Designing a nanobody against a fimbrial protein

A loop threonine, with a hydroxyl for hydrogen bonding and a methyl for nonpolar contact, sits amid the site studied here. The target is a fimbrial protein from Gammaproteobacteria, possibly a single domain of it, and the binder is a nanobody. Every structure and binding outcome described here is predicted by computer, not measured.

Target sequence: MSFHGTLVAPPCTISNGKTIDVVFGNNLGVNKIDGNNYKQPVNYTVECEAGYSANSLAITVDTTVPTAFDGSAVNTDKTGLGIRILVEGQPVTFAQRRAVVNPASPPKIEAVPVQDPAVKLEVGAFEATMTLRADYM

Starting nanobody: QVQLQESGGGLVQAGGSLRLSCAASGNISSINAFGWYRQAPGKEREFVAGIEKKYGVVADSVKGRFTISRDNAKNTVYLQMNSLKPEDTAVYYCAALGKTVRQIYWGQGTQVTVSS

This is the structural model for those sequences.
Amino acid sequence: MSFHGTLVAPPCTISNGKTIDVVFGNNLGVNKIDGNNYKQPVNYTVECEAGYSANSLAITVDTTVPTAFDGSAVNTDKTGLGIRILVEGQPVTFAQRRAVVNPASPPKIEAVPVQDPAVKLEVGAFEATMTLRADYM
Amino acid sequence: QVQLQESGGGLVQAGGSLRLSCAASGNISSINAFGWYRQAPGKEREFVAGIEKKYGVVADSVKGRFTISRDNAKNTVYLQMNSLKPEDTAVYYCAALGKTVRQIYWGQGTQVTVSS
């Protein structure tokens, strides 16, 4: 007897496969970056094929390397600056699956700047990247 | 596009060592960061170690046993795994963030098995 199968992603997409921009603006005060100020929503949508049952759908938040000073933060291109990710108000565990009960009302995701207390932040623009990925529970 | 090739996995006795490598290739100008994740059977994928520029981060569960380093000329990241335990058994995945195309690339994984 042999077993056959192909592993596939759920028949759902995140924001129709488009990049989600989160803008913090140009006027962030370094002394006000404290993990609470400047919090922004991550506005995204989940689009599933008709007839798909969402009771097996999950979402993960992926990053290459979390910051050394905050394990729930993605690194930015600015030394000492991270972006903490909150899922339903709680700091994220990267790569951990979170169930999506209703794709039309997916888990709330927020982003908030954080800083390494050992590093003096320099003024200037910054960028960061993370991935939202659909998965099976 | 960028391709990641992991190598160095295998079977090792508890207390032993392995060195994983992950080489990035394709049309890249530079790699901003590398990371290692692992997934044991029946468990979630979890962060193990990562490196951006010259700063490395390791997960608490492997601190003192695993060391990460990179060779920028070769676009390669290394994971030195010492004092291996059976609970380190997993498929180990490489991740890379390209500087120009800010997208995360994943490898196909390499199996590490630690026998008691």

Numbering runs sequentially along each chain, without an antibody scheme. At the start, the binder's Ala33 rests against that threonine, target Thr64. Its framework and CDR2 cover the surrounding loop, the framework also reaches target Ala95 to Arg97, and CDR3 meets target Asp62, Thr63 and Thr129. Each trial mutates the parent sequence, meaning the best binder so far.

Q: What does K53G, in CDR2, do?

A: It ranks far worse and is dropped. Binder Lys53 has no lasting contact with the target, yet with glycine there the complex cannot be placed reliably. The contacts do not explain this, though glycine's flexibility may unsettle CDR2.

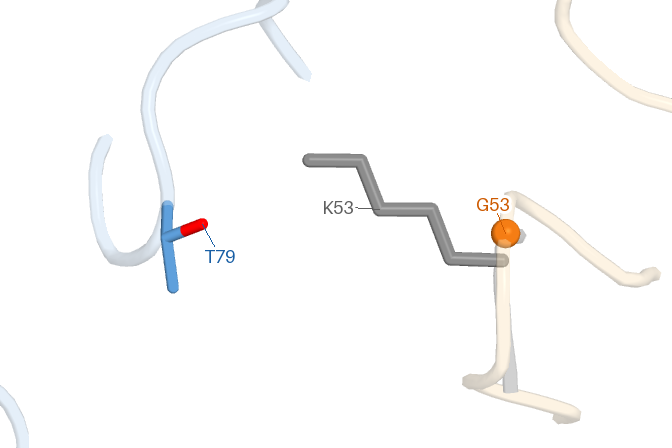
K53G near target Thr79, with the old side chain in gray, the new one in orange and target residues in blue. Dashes in these pictures mark polar contacts in a single prediction; the discussion ignores those that don't recur across predictions.

Q: How do A33S in CDR1 and Q103R in CDR3 fare together?

A: The pair ranks better and enters the parent sequence. Where Ala33 only leans on target Thr64, Ser33 hydrogen bonds to it, and binder Ile104 now touches Thr64 too. Neither glutamine nor arginine at 103 holds a target contact. A small hydroxyl pairing with the threonine is a plausible cause, but neither mutation is tested alone.

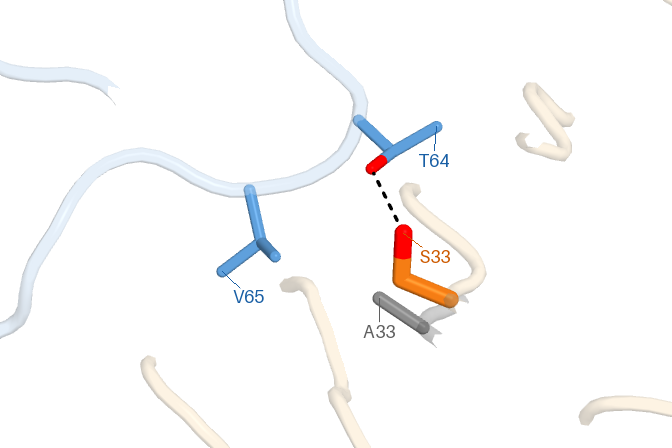
A33S beside target Thr64 and Val65.

Q: What comes of V58L in CDR2 with I104M in CDR3?

A: The modelled interaction gets stronger, and both mutations are carried forward. Position 58 stays clear of the target before and after. Met104 lies against target Asp62, Thr63 and Thr64, just as isoleucine does. Its flexible, unbranched chain may fit this surface more easily, but the contacts do not show which mutation helps.

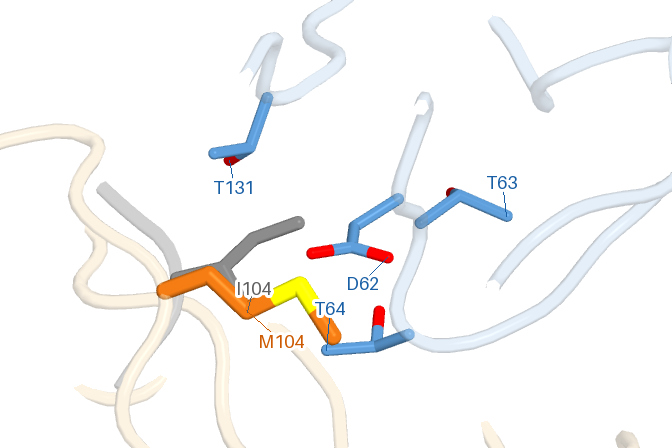
I104M with target Asp62, Thr63, Thr64 and Thr131.

Q: What happens with S33N and G35Y, both in CDR1?

A: This variant is far inferior by the score and is discarded. In the parent sequence, Ser33 hydrogen bonds to target Thr64 and Gly35 just grazes it. The variant has no dependable binding geometry. Two larger side chains may crowd the threonine, although their effects cannot be separated.

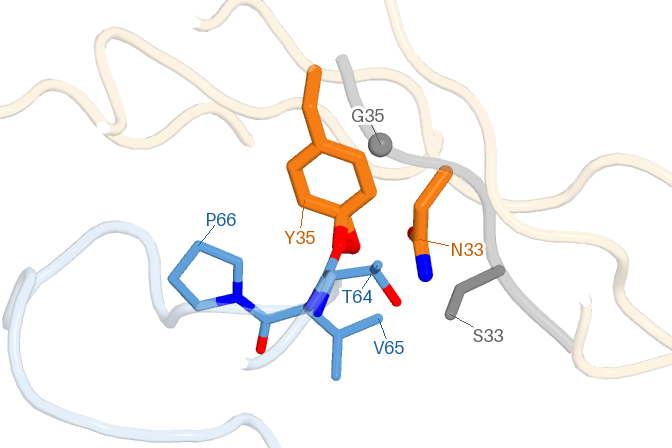
G35Y and S33N with target Thr64, Val65 and Pro66.

Q: How does S33E combine with G50I, in CDR2?

A: The design ranks far worse, so the parent sequence stands. Glutamate replaces the serine bonded to target Thr64, isoleucine replaces a glycine that skims target Thr64 and Val65, and no convincing complex emerges. Either the charge or the added bulk could be at odds with this uncharged stretch of loop.

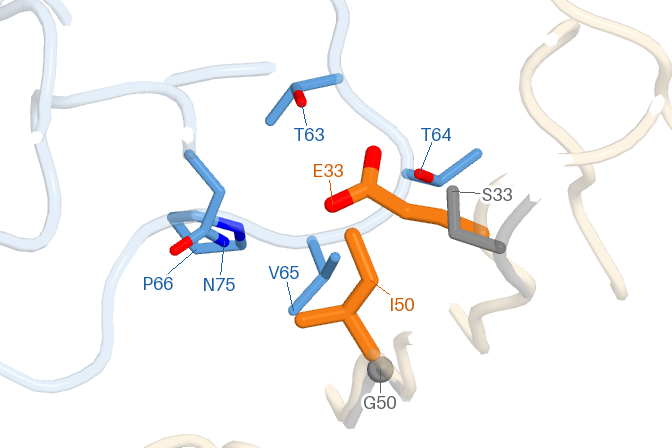
S33E and G50I overlaid on the parent's pose, with target Thr63 to Pro66 and Asn75.

Q: What about F34M in CDR1, with M104I?

A: The modelled interaction gets much weaker, and neither mutation stays. Binder Phe34 brushes target Thr64 and Val65, while Met34 brushes only Val65. Ile104 keeps methionine's partners, and binder Glu52 gains contact with target Asn75. These small shifts hardly explain the drop. Position 34 usually faces a nanobody's core, so losing the ring may disturb CDR1, but the return to isoleucine could also contribute.

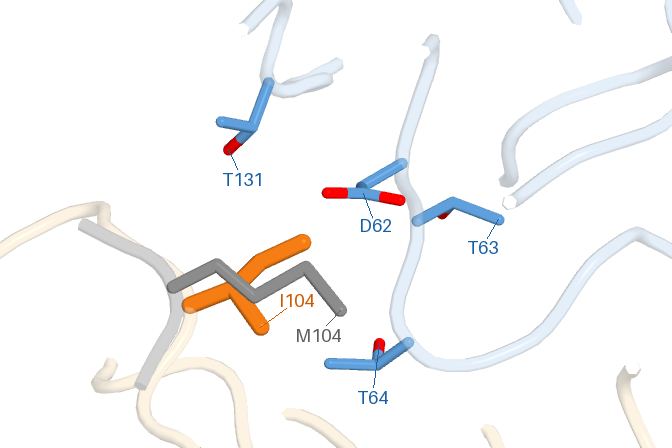
M104I with target Asp62, Thr63, Thr64 and Thr131.

Q: What is the effect of R102I, in CDR3?

A: It ranks far worse and is set aside. Binder Arg102 hydrogen bonds to target Thr129, which isoleucine's side chain cannot do, and the variant's position on the target is uncertain. This suggests that a long, polar side chain suits the spot.

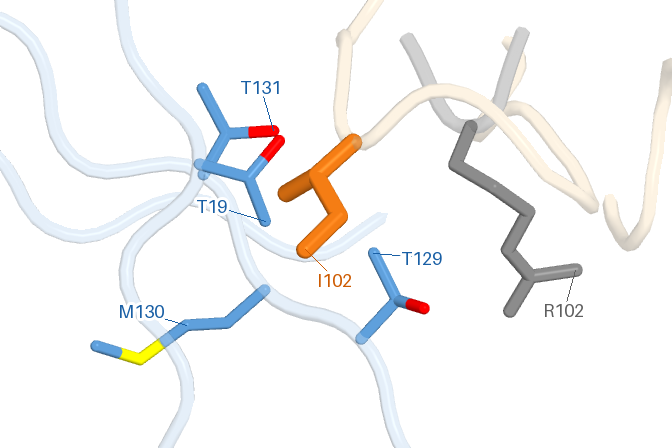
R102I overlaid on the parent's pose, with target Thr19, Thr129, Met130 and Thr131.

Q: How does G50D fare?

A: By the score it is far inferior, and Gly50 remains. The glycine lies lightly against target Thr64 and Val65, whereas the aspartate variant finds no reliable placement. There is probably little room here, and burying a carboxylate beside a valine would be costly.

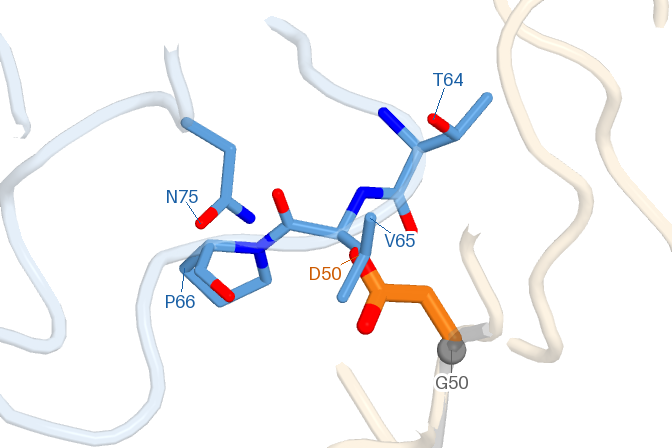
G50D overlaid on the parent's pose, with target Thr64, Val65, Pro66 and Asn75.

Q: What does G56S, in CDR2, change?

A: It ranks better and joins the parent sequence. Neither glycine nor serine keeps a target contact here, but the neighbours rearrange. Binder Glu52 hydrogen bonds to target Asn75. Binder Tyr55 settles against target Val65 and bonds to the backbone of target Ala68, while binder Phe47 and Val57 let go of Val65. Serine allows fewer backbone shapes than glycine, so it may steer CDR2 into this arrangement.

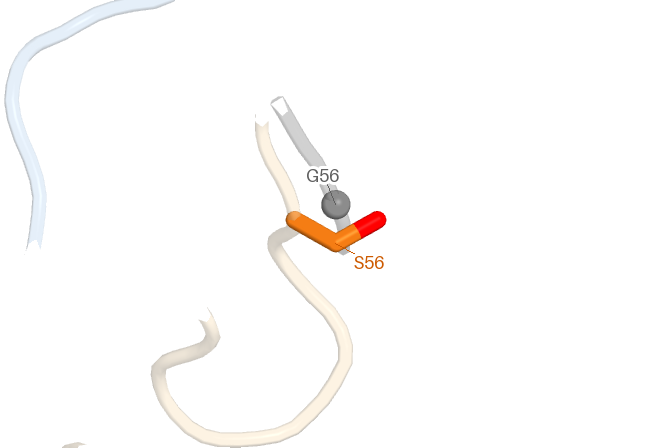
G56S, with no target residue near enough to be drawn.

Q: What follows from S33T?

A: The modelled interaction becomes much weaker, and serine is retained. Thr33 still hydrogen bonds to target Thr64. However, the binder loses the Glu52 bond to target Asn75 and the Tyr55 contact with target Val65. Its Val57 returns to Val65 and its Arg102 forms a salt bridge with target Asp21, without making up the loss. The extra methyl may shift the fit, so the hydrogen bond alone appears insufficient.

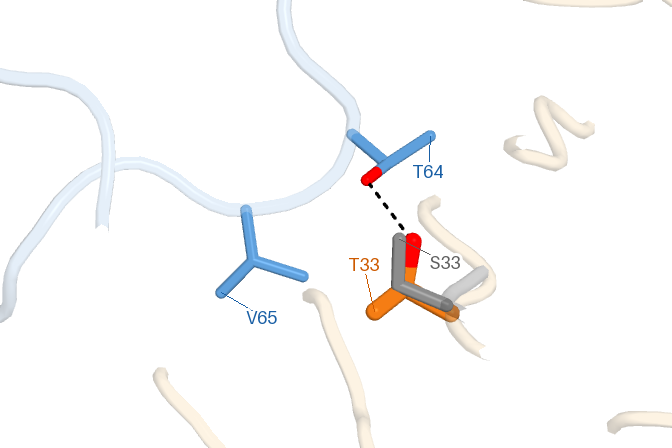
S33T beside target Thr64 and Val65.

Q: What does G35N do?

A: It ranks far worse and is not kept. Binder Gly35 only just reaches target Thr64, and with asparagine the complex has no settled arrangement. This single mutation suggests that the glycine matters for the space it leaves.

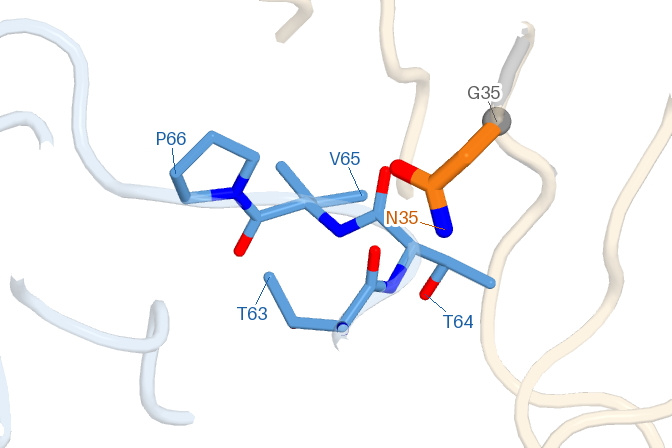
G35N overlaid on the parent's pose, with target Thr63 to Pro66.

Q: How does R102Y compare with the parent sequence?

A: It is far inferior by the score, so arginine stays. Tyr102 trades the hydrogen bond to target Thr129 for packing against target Thr19 and Thr129, plus a backbone hydrogen bond with target Thr131. Binder Val57 gains target Pro66. Yet the binder loses the Glu44 bond to the target's Arg97 backbone, the Arg45 contact with target Ala95, and the Glu52 bond to target Asn75. The ring may gain its local contacts by shifting the whole binder.

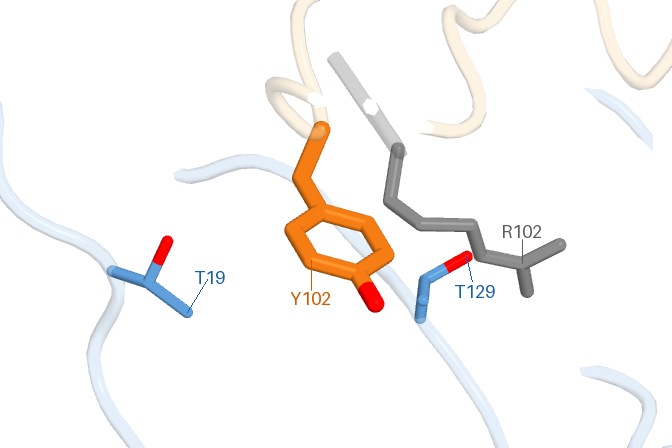
R102Y with target Thr19 and Thr129.

Q: What happens when F34I accompanies R102I?

A: The pair ranks far worse and is dropped. Ile34 grazes target Thr64 and Val65 as phenylalanine does, while Ile102 touches target Thr129 without arginine's hydrogen bond. Binder Tyr55 switches its bond from target Ala68 to Asn75, and binder Val57 regains target Val65. Binder Arg45 leaves target Ala95, and binder Trp106 loses a hydrogen bond to target Asp62. R102I already fares badly alone, so the part played by F34I is unclear.

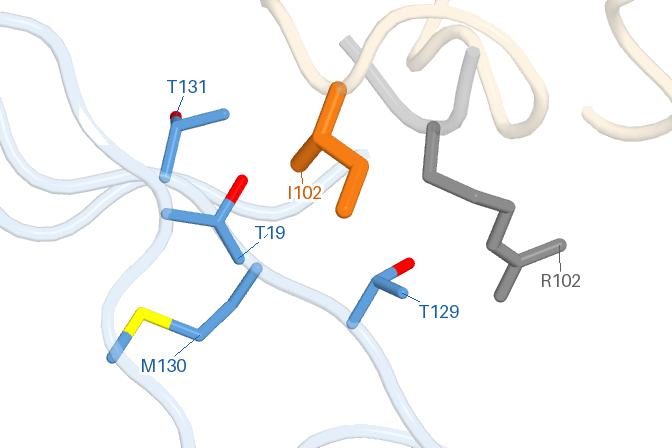
R102I with target Thr19, Thr129, Met130 and Thr131.

Q: What comes of F34L with A96K, in CDR3?

A: The modelled interaction gets weaker, and the parent sequence is unchanged. Both positions keep their faint contacts, 34 with target Thr64 and Val65, and 96 with Thr64. Binder Tyr37 gains a bond to the Thr64 backbone, and binder Phe47 and Glu52 meet Val65. But binder Ser33 loses its bond to Thr64, and binder Arg45 moves away from target Ala95 and from the like charge of target Arg133. The lost bond may outweigh the gains, with either mutation responsible.

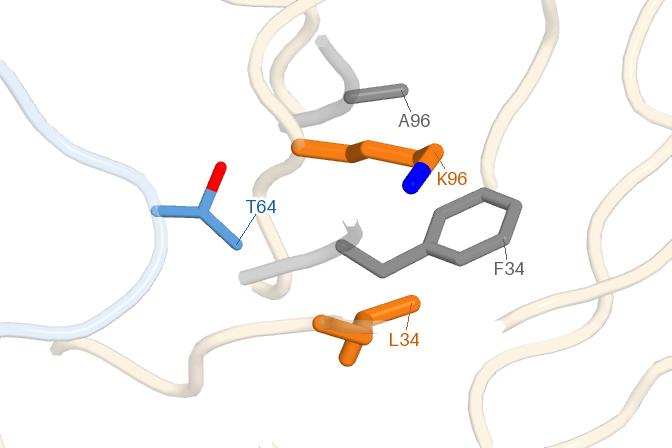
F34L and A96K near target Thr64.

Q: How do S33V and M104H fare?

A: They rank far worse and are discarded. Valine lacks the hydroxyl that Ser33 offers target Thr64. Histidine puts a rigid, polar ring where Met104 now lies along target Asp62, Thr63, Thr64 and Thr131. The variant yields no trustworthy complex, and either change could account for that.

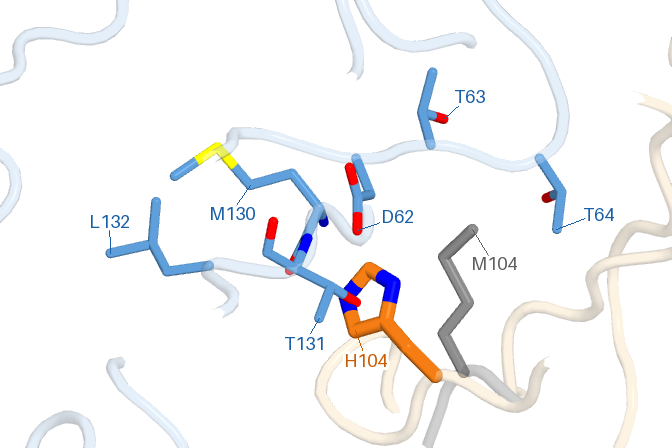
M104H overlaid on the parent's pose, with target Asp62 to Thr64 and Met130 to Leu132.

Q: What is the result of G35S with I51P, in CDR2?

A: The variant is far inferior by the score and is not adopted. Binder Gly35 and Ile51 lightly touch target Thr64 and Val65 respectively, and once they are replaced the binder has no clear placement. Serine may crowd the loop, or proline, which lacks a backbone NH, may distort the start of CDR2.

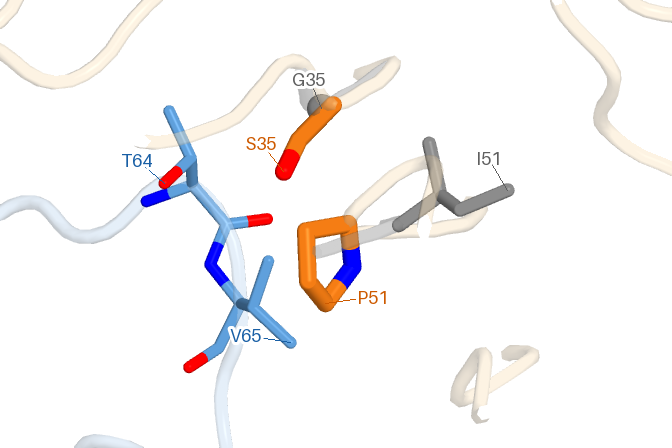
I51P and G35S overlaid on the parent's pose, with target Thr64 and Val65.

The best design overall carries A33S, G56S, V58L, Q103R and I104M. It ranks far better than the start, and its interface is predicted with confidence.

Final nanobody: QVQLQESGGGLVQAGGSLRLSCAASGNISSINSFGWYRQAPGKEREFVAGIEKKYSVLADSVKGRFTISRDNAKNTVYLQMNSLKPEDTAVYYCAALGKTVRRMYWGQGTQVTVSS

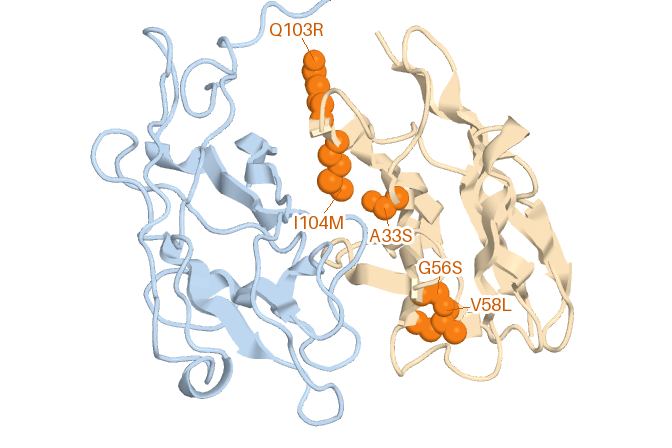
The final complex, with the target pale blue, the binder pale orange and side chains that differ from the start as orange spheres.

Q: What does this target want from a binder?

A: The predictions favor a close fit around target Thr64, with a small hydroxyl from Ser33, flexible packing from Met104, and room left by Gly35 and Gly50. In CDR2 they favor Ser56, which accompanies Glu52 bonding to target Asn75 and the aromatic Tyr55 engaging target Val65, Ala68 and Asn75. At target Thr129, they favor the long, polar Arg102, with the nonpolar Leu97 alongside.

The framework supplies the rest, though it is never mutated here. Binder Tyr37 bonds to the target's Thr63 backbone, Glu44 forms a salt bridge with target Arg97, Phe47 covers target Pro66, and Trp106 bonds to target Asp62.

The predictions argue against threonine at binder position 33, asparagine at 35, aspartate at 50, glycine at 53, and isoleucine or tyrosine at 102. Other substitutions at 33, 35 and 50, and every replacement of Phe34, rank worse only in paired trials, so that evidence is less direct. Above all, the predictions favor keeping the sides that face the Thr64 loop compact, and weighing any new contact against those lost elsewhere.